# Reading the interface between a minibinder and a response regulatory domain

The starting design is an 85-residue minibinder that rests two helices against its target, a response regulatory domain-containing protein from Betaproteobacteria.

Target sequence: MSSARATDPPPGTLNCFLVEDSPLIRENLIATLQEMLDLEVVGQAEDEAGALRWLHDEAVPCDIVIIDIFLKRGTGLSLLPKARLLQPEAKLVVLSNYATADMRRRCAELGADRVFDKSSELDELIAYCLDLASSRA

Starting binder: MTEEERRRVAFHESLMAGYKAETDELFDVWDALVEEGDSERAIRAVKDAIDYYYMQYIKAYARIMRIIMRARRRARRLGIPPAAQ

Predicted starting complex, target first:
Amino acid sequence: MSSARATDPPPGTLNCFLVEDSPLIRENLIATLQEMLDLEVVGQAEDEAGALRWLHDEAVPCDIVIIDIFLKRGTGLSLLPKARLLQPEAKLVVLSNYATADMRRRCAELGADRVFDKSSELDELIAYCLDLASSRA
Amino acid sequence: MTEEERRRVAFHESLMAGYKAETDELFDVWDALVEEGDSERAIRAVKDAIDYYYMQYIKAYARIMRIIMRARRRARRLGIPPAAQ
Repeated sequence: MSSARATDPPPGTLNCFLVEDSPLIRENLIATLQEMLDLEVVGQAEDEAGALRWLHDEAVPCDIVIIDIFLKRGTGLSLLPKARLLQPEAKLVVLSNYATADMRRRCAELGADRVFDKSSELDELIAYCLDLASSRA
Repeated sequence: MTEEERRRVAFHESLMAGYKAETDELFDVWDALVEEGDSERAIRAVKDAIDYYYMQYIKAYARIMRIIMRARRRARRLGIPPAAQ
């Protein structure tokens, strides 16, 4: 039984939370993703503490949480298990310039659904988001 | 896409590869400084350099995407199916 009747809005808008400590990179990344995707950025943070404060606000569920683990105070690896608990329905995606094989394994162990290299896998991130938007319906 | 559009995409792809190589090398430097417990100033300077090259990378990526989206709009206006990727 499908709830997708003629009156339902088309699927496609993803609610996204983004963690990235550089304001300029954050702005450019959001703009680039929104050119290619129907993506609403419902929140953003510059560090783990700010991310955790926002995530505790349960009023805005996310479809996808995008985390750069390369933050100015070490890595955001400790954020992953906490984000999994606080947004159990969201896909946790790591987007990092430091996506070595070891880092990918560690992120997966900590609860990441996918890891993408920020410098070489943006096409793959976009494809993942398009697929997620389709499957959400 | 036109031949000119393909050349422009290839040009920006080449720039992206160079920017990625720079960030990869700088990450090795960052790792060494963090492991050695170097000054926060030095570690931050390397992070700033990484961010600078990534900004160039994302700008080049955006230019490619605009070319592709323009080509898709043109094909849609002409009733041509989009090329498979």

The binder's first helix meets target loops, with its Phe27 against the target's Phe70, Asn97 and Tyr98. Its second helix runs from the target's Asp21 along a helical surface bearing Ile25, Asn28, Thr32 and Met36.

All structures and outcomes here are computed predictions, and real binding may differ. Each round alters the running best, initially the starting binder.

## Round 1: D51H

Is there any binding benefit from D51H?

Prediction: No benefit, no harm. Binder Asp51 touches target Ile25 and lies near another negative charge, target Asp21. Histidine removes that pairing and adds contact with target Ser22, but brings no net gain and is not kept.

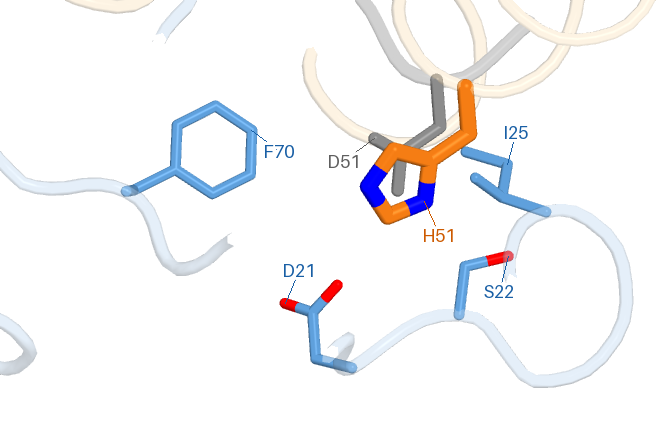
D51H, with the old side chain in gray, the new one in orange, and target Asp21, Ser22, Ile25 and Phe70 in blue. Throughout, dashed lines are the polar contacts of just the one model drawn; the text follows the consensus of the predictions, so the two can differ.

## Round 2: D51V

True or false: compared with the running best, D51V changes binding very little.

Prediction: False; modelled binding deteriorates. Valine also removes the like charge and still touches target Ile25. It may suit these partly polar surroundings less well, or its branched shape may strain the helix. Aspartate stays.

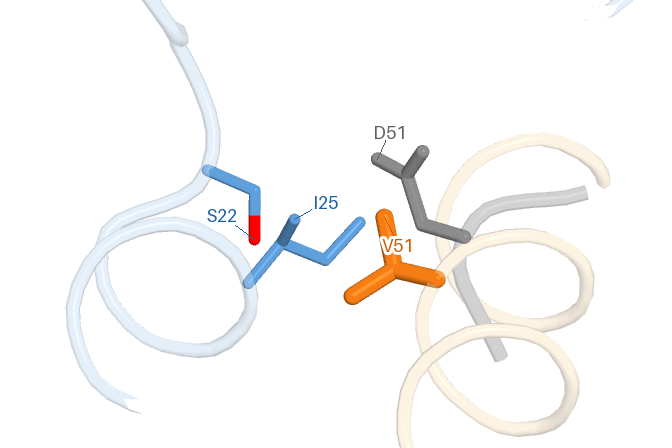
D51V beside target Ser22 and Ile25.

## Round 3: K59A

Is binding impaired by K59A?

Prediction: No, it is expected to be preserved. Lysine and alanine both only graze target Asn28, so shortening the side chain probably sacrifices little. The running best is unchanged.

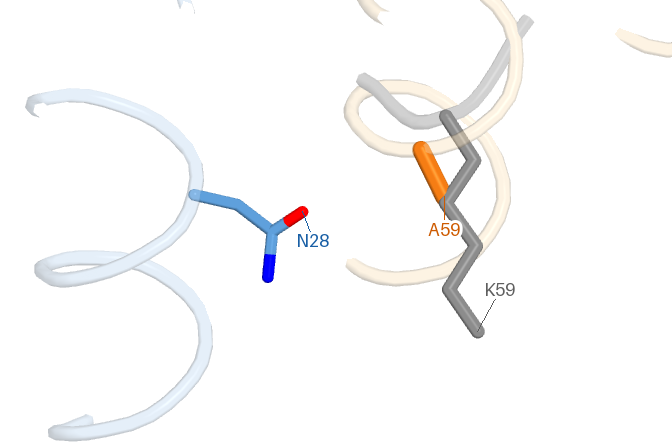
K59A near target Asn28.

## Round 4: K47F

State how K47F alters the interaction between binder and target.

Prediction: The computed interaction is diminished. Binder Lys47 forms a salt bridge with target Asp21 while leaning on target Phe70. Phenylalanine contacts the target's Phe70, Leu71 and Lys72, but this broader packing apparently cannot repay the lost charge pair. Lysine stays.

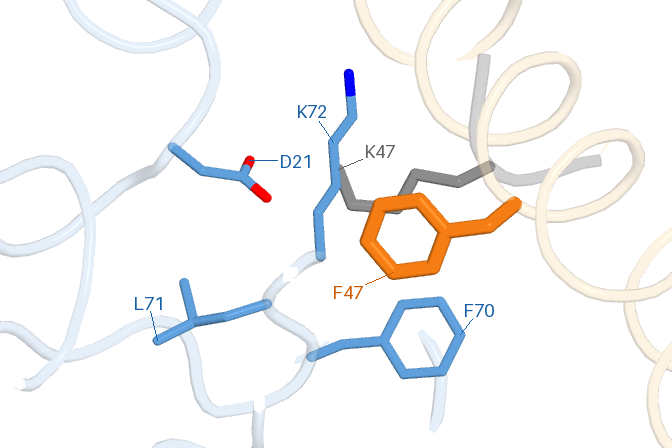
K47F with target Asp21, Phe70, Leu71 and Lys72.

## Round 5: T23I

Does T23I bring any binding benefit?

Prediction: Yes, a predicted benefit. Thr23, on the binder's first helix, has no consistent target contact, and isoleucine merely brushes target Ser119. So light a touch does not explain the gain, though isoleucine might steady the binder's own fold. T23I is carried forward.

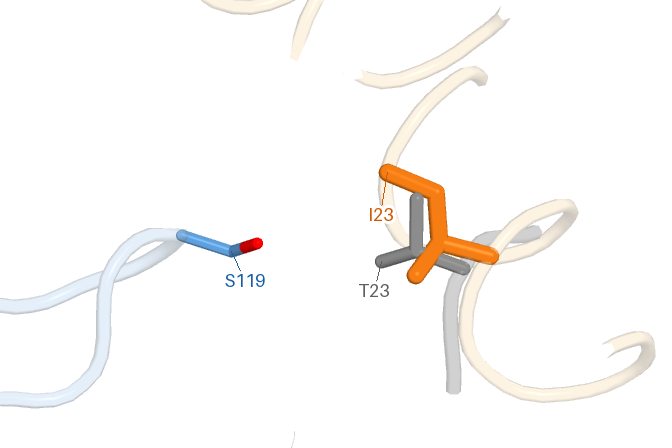
T23I near target Ser119.

## Round 6: M55L

True or false: M55L makes little difference to binding relative to the running best.

Prediction: False; modelled binding improves. Both side chains sit against the target's Leu24, Ile25 and Asn28. Leucine is less flexible than methionine and may fit this helical patch with less loss of freedom. Binder Lys59 also settles against target Asn28, and binder Tyr61 against target Asp123. M55L joins T23I in the running best.

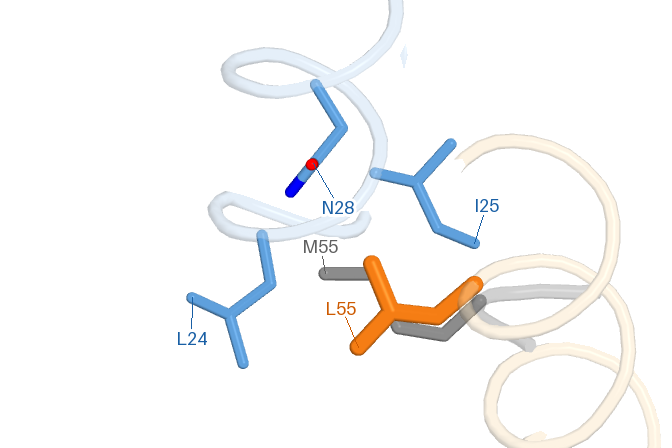
M55L against target Leu24, Ile25 and Asn28.

## Round 7: I50A+A62E

Is binding impaired by I50A+A62E?

Prediction: Yes, it is expected to suffer. In the running best, Ile50 skims target Asn97, whereas alanine makes no lasting contact. Binder Ala62 rests on target Thr32, and glutamate there brings a negative charge close to target Glu35. Repulsion, lost hydrophobic bulk or both could be responsible. Neither substitution is kept.

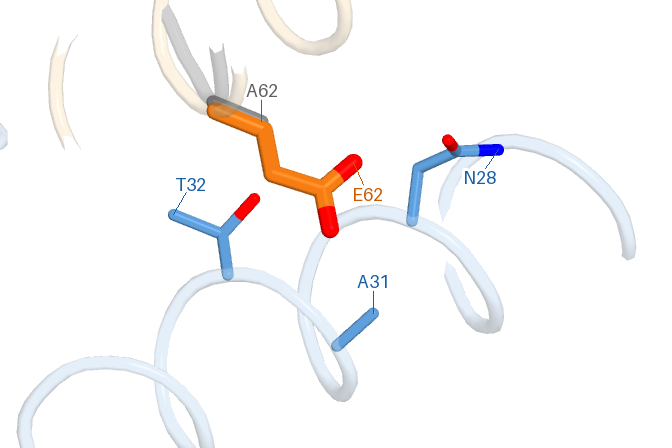
A62E with target Asn28, Ala31 and Thr32.

## Round 8: Y54N+K59Q

How does Y54N+K59Q alter the interaction with the target?

Prediction: It leaves the computed interaction about the same. Binder Tyr54 contacts target Ile25 and Lys118, hydrogen bonding to the latter's backbone. Asparagine keeps both neighbours, also bonds to Lys118 and reaches target Asn97. Binder Gln59 adds a hydrogen bond to the existing contact with target Asn28. Packing lost elsewhere, at target Tyr98 and Thr32, may offset these additions. The pair is set aside.

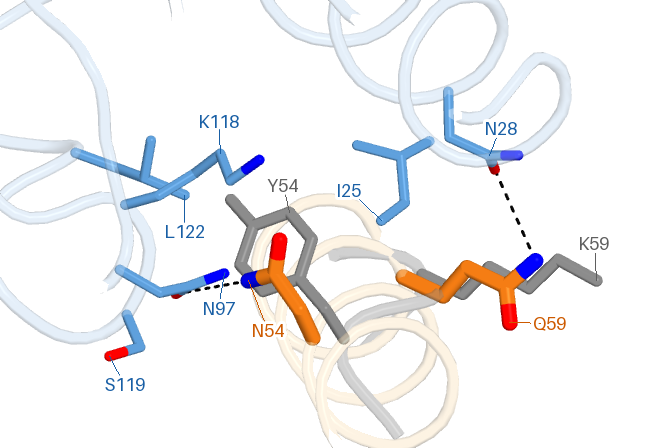
Y54N+K59Q among target Ile25, Asn28, Asn97, Lys118, Ser119 and Leu122.

## Round 9: I58H

Is there any binding benefit from I58H?

Prediction: Neither benefit nor harm is expected. Binder Ile58 lies against the target's Asn28, Leu29 and Thr32. Histidine retains these contacts and hydrogen bonds to that threonine and the asparagine's backbone. The cost of drawing a polar ring out of water may cancel the new bonds. Isoleucine stays.

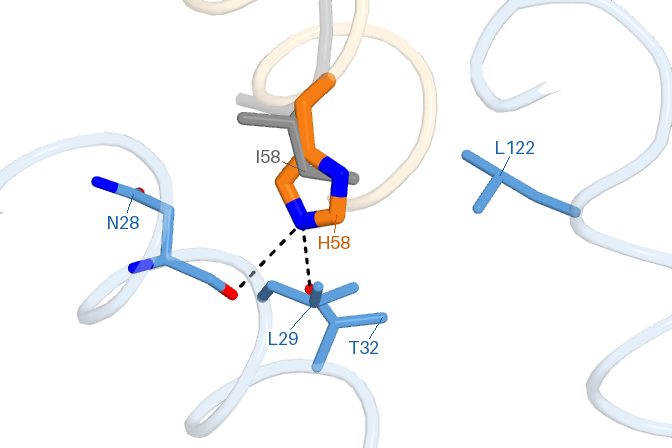
I58H with target Asn28, Leu29, Thr32 and Leu122.

## Round 10: K59R

True or false: compared with the running best, K59R changes binding very little.

Prediction: True. Binder Lys59 rests against target Asn28, while arginine keeps the positive charge but hardly reaches that residue. The contact seems to matter little, and the running best stands.

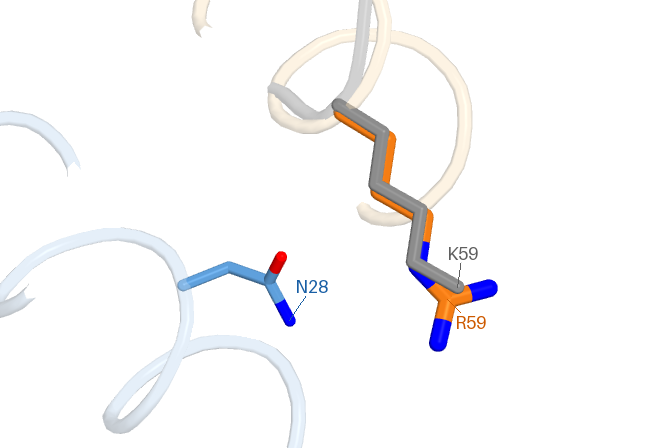
K59R beside target Asn28.

## Round 11: R66H

Does R66H impair binding?

Prediction: No, modelled binding is preserved. Binder Arg66 lies against target Glu35, which the shorter histidine only brushes. This contact near the end of the interface probably contributes little. The substitution is not adopted.

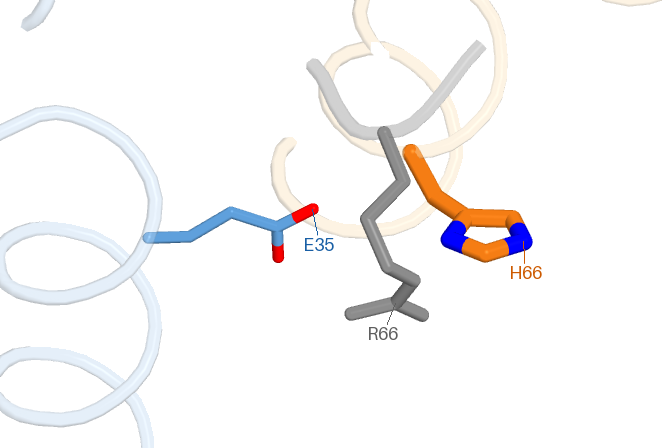
R66H near target Glu35.

## Round 12: M69Q

State how M69Q affects the interaction between the two proteins.

Prediction: The computed interaction is essentially unaltered. Methionine and glutamine both contact target Met36, suggesting that a polar side chain of similar length can cover this spot equally well. Methionine remains.

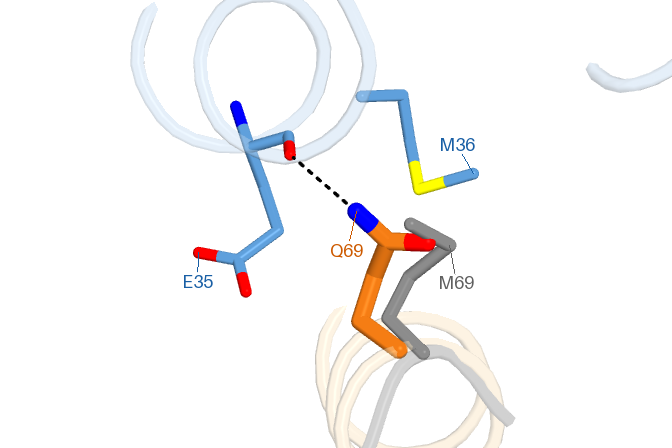
M69Q with target Glu35 and Met36.

## Round 13: Y54S+I64K

Does Y54S+I64K offer any binding benefit?

Prediction: Yes, a benefit is predicted. Serine gives up the tyrosine's contacts with target Ile25 and Lys118 and instead hydrogen bonds to target Asn97. Binder Ile64 has no regular target partner, while lysine there grazes target Asp123.

Other contacts shift too. Binder Ile58 trades target Leu29 and Thr32 for Lys118, binder Lys20 reaches target Ser120, and binder Arg66 forms a salt bridge with target Glu35. The smaller serine may let the helix settle differently, and the lysine may complement the nearby acid, but their effects cannot be separated. Both are carried forward.

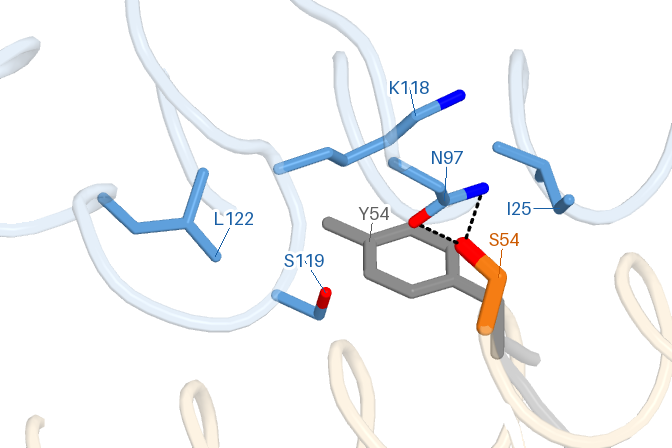
Y54S among target Ile25, Asn97, Lys118, Ser119 and Leu122.

## Round 14: D51Q

True or false: D51Q leaves binding close to that of the running best.

Prediction: True. Binder Asp51 now sits near both Glu20 and Asp21 of the target. Glutamine removes the like charge, hydrogen bonds to Asp21 and still touches target Ile25. These contacts look more favorable and do not explain the lack of a gain. Aspartate is retained.

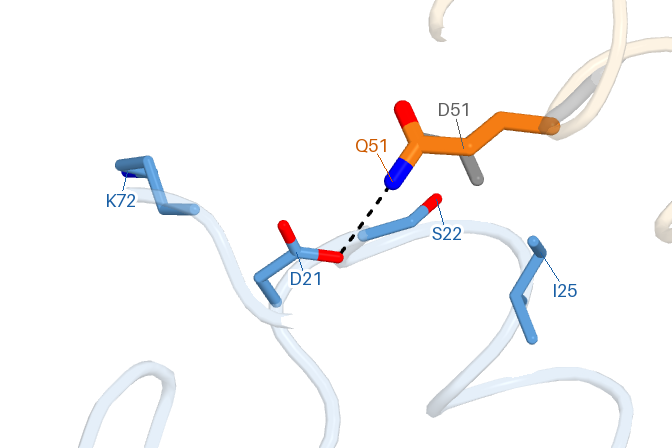
D51Q with target Asp21, Ser22, Ile25 and Lys72.

## Round 15: S54R

Is binding impaired by S54R?

Prediction: Yes, modelled binding is impaired. Arginine exchanges the serine's hydrogen bond to target Asn97 for salt bridges with target Glu20 and Asp68. It also presses against target Ile25 and the positively charged Lys118. Crowding and repulsion may outweigh the new charge pairs. Serine stays.

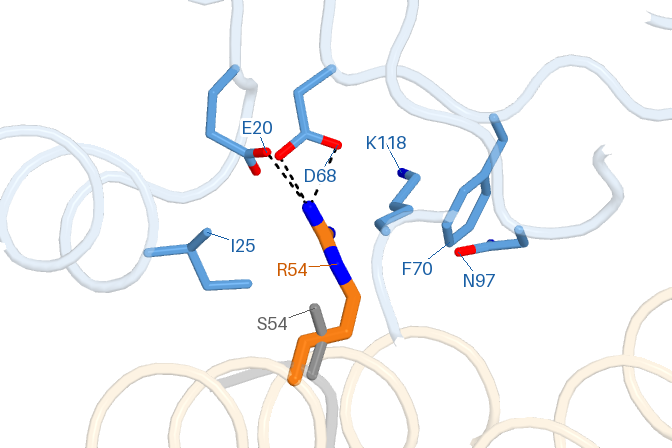
S54R among target Glu20, Ile25, Asp68, Phe70, Asn97 and Lys118.

## Round 16: K59L

How does K59L alter the binder's interaction with the target?

Prediction: The interaction is expected to stay much the same. Leucine lies against target Asn28 as lysine does, suggesting that the positive charge is dispensable. The running best is unchanged.

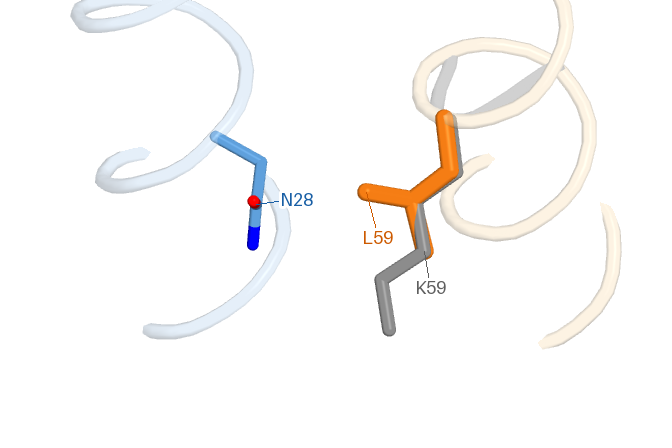
K59L against target Asn28.

## Round 17: K59H

Is there any binding benefit from K59H?

Prediction: No computed benefit, and no harm. Histidine keeps the lysine's contact with target Asn28 and adds a hydrogen bond to it, which may simply replace a bond to water. Lysine remains.

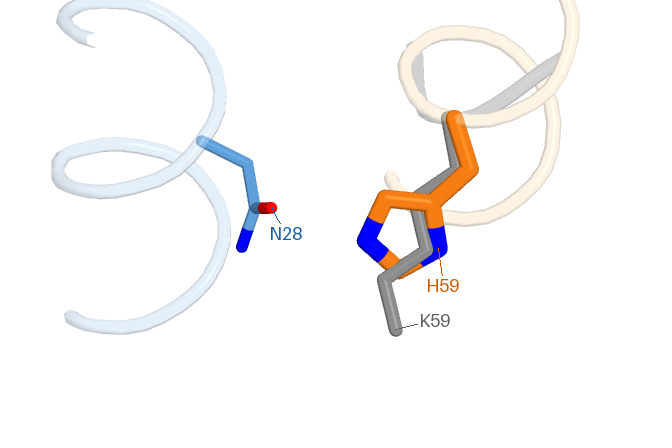
K59H next to target Asn28.

## The overall best design

The best design carries T23I+Y54S+M55L+I64K. It is predicted to bind far better than the starting design, and its interface is modelled with confidence.

Final binder: MTEEERRRVAFHESLMAGYKAEIDELFDVWDALVEEGDSERAIRAVKDAIDYYSLQYIKAYARKMRIIMRARRRARRLGIPPAAQ

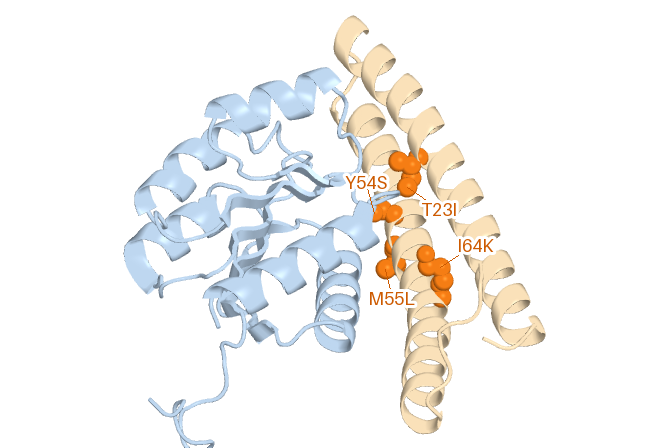
The whole final complex, with the target in pale blue, the binder in pale orange and side chains that differ from the start as orange spheres.

## What this target wants from a binder

The modelled interface rests on aromatic binder residues that these rounds never vary: Phe27 and Trp30 on target Phe70, Tyr57 on target Ser119 and Leu122, and Tyr61 on target Thr32, Leu122, Asp123 and Ile126.

Around them, the predictions favor lysine at binder position 47 to pair with target Asp21, leucine at 55 against target Leu24 and Ile25, and isoleucine at 23. They also favor a small, polar serine at 54 together with lysine at 64. Binder position 59 accepts varied side chains, while 58, 66 and 69 each tolerate the polar replacement tried.

The predictions argue against phenylalanine at binder position 47, valine at the otherwise polar 51, arginine at 54, and alanine at 50 combined with glutamate at 62. They give no reason to add a hydrogen bond or salt bridge for its own sake without weighing the side chain's size and the charges around it.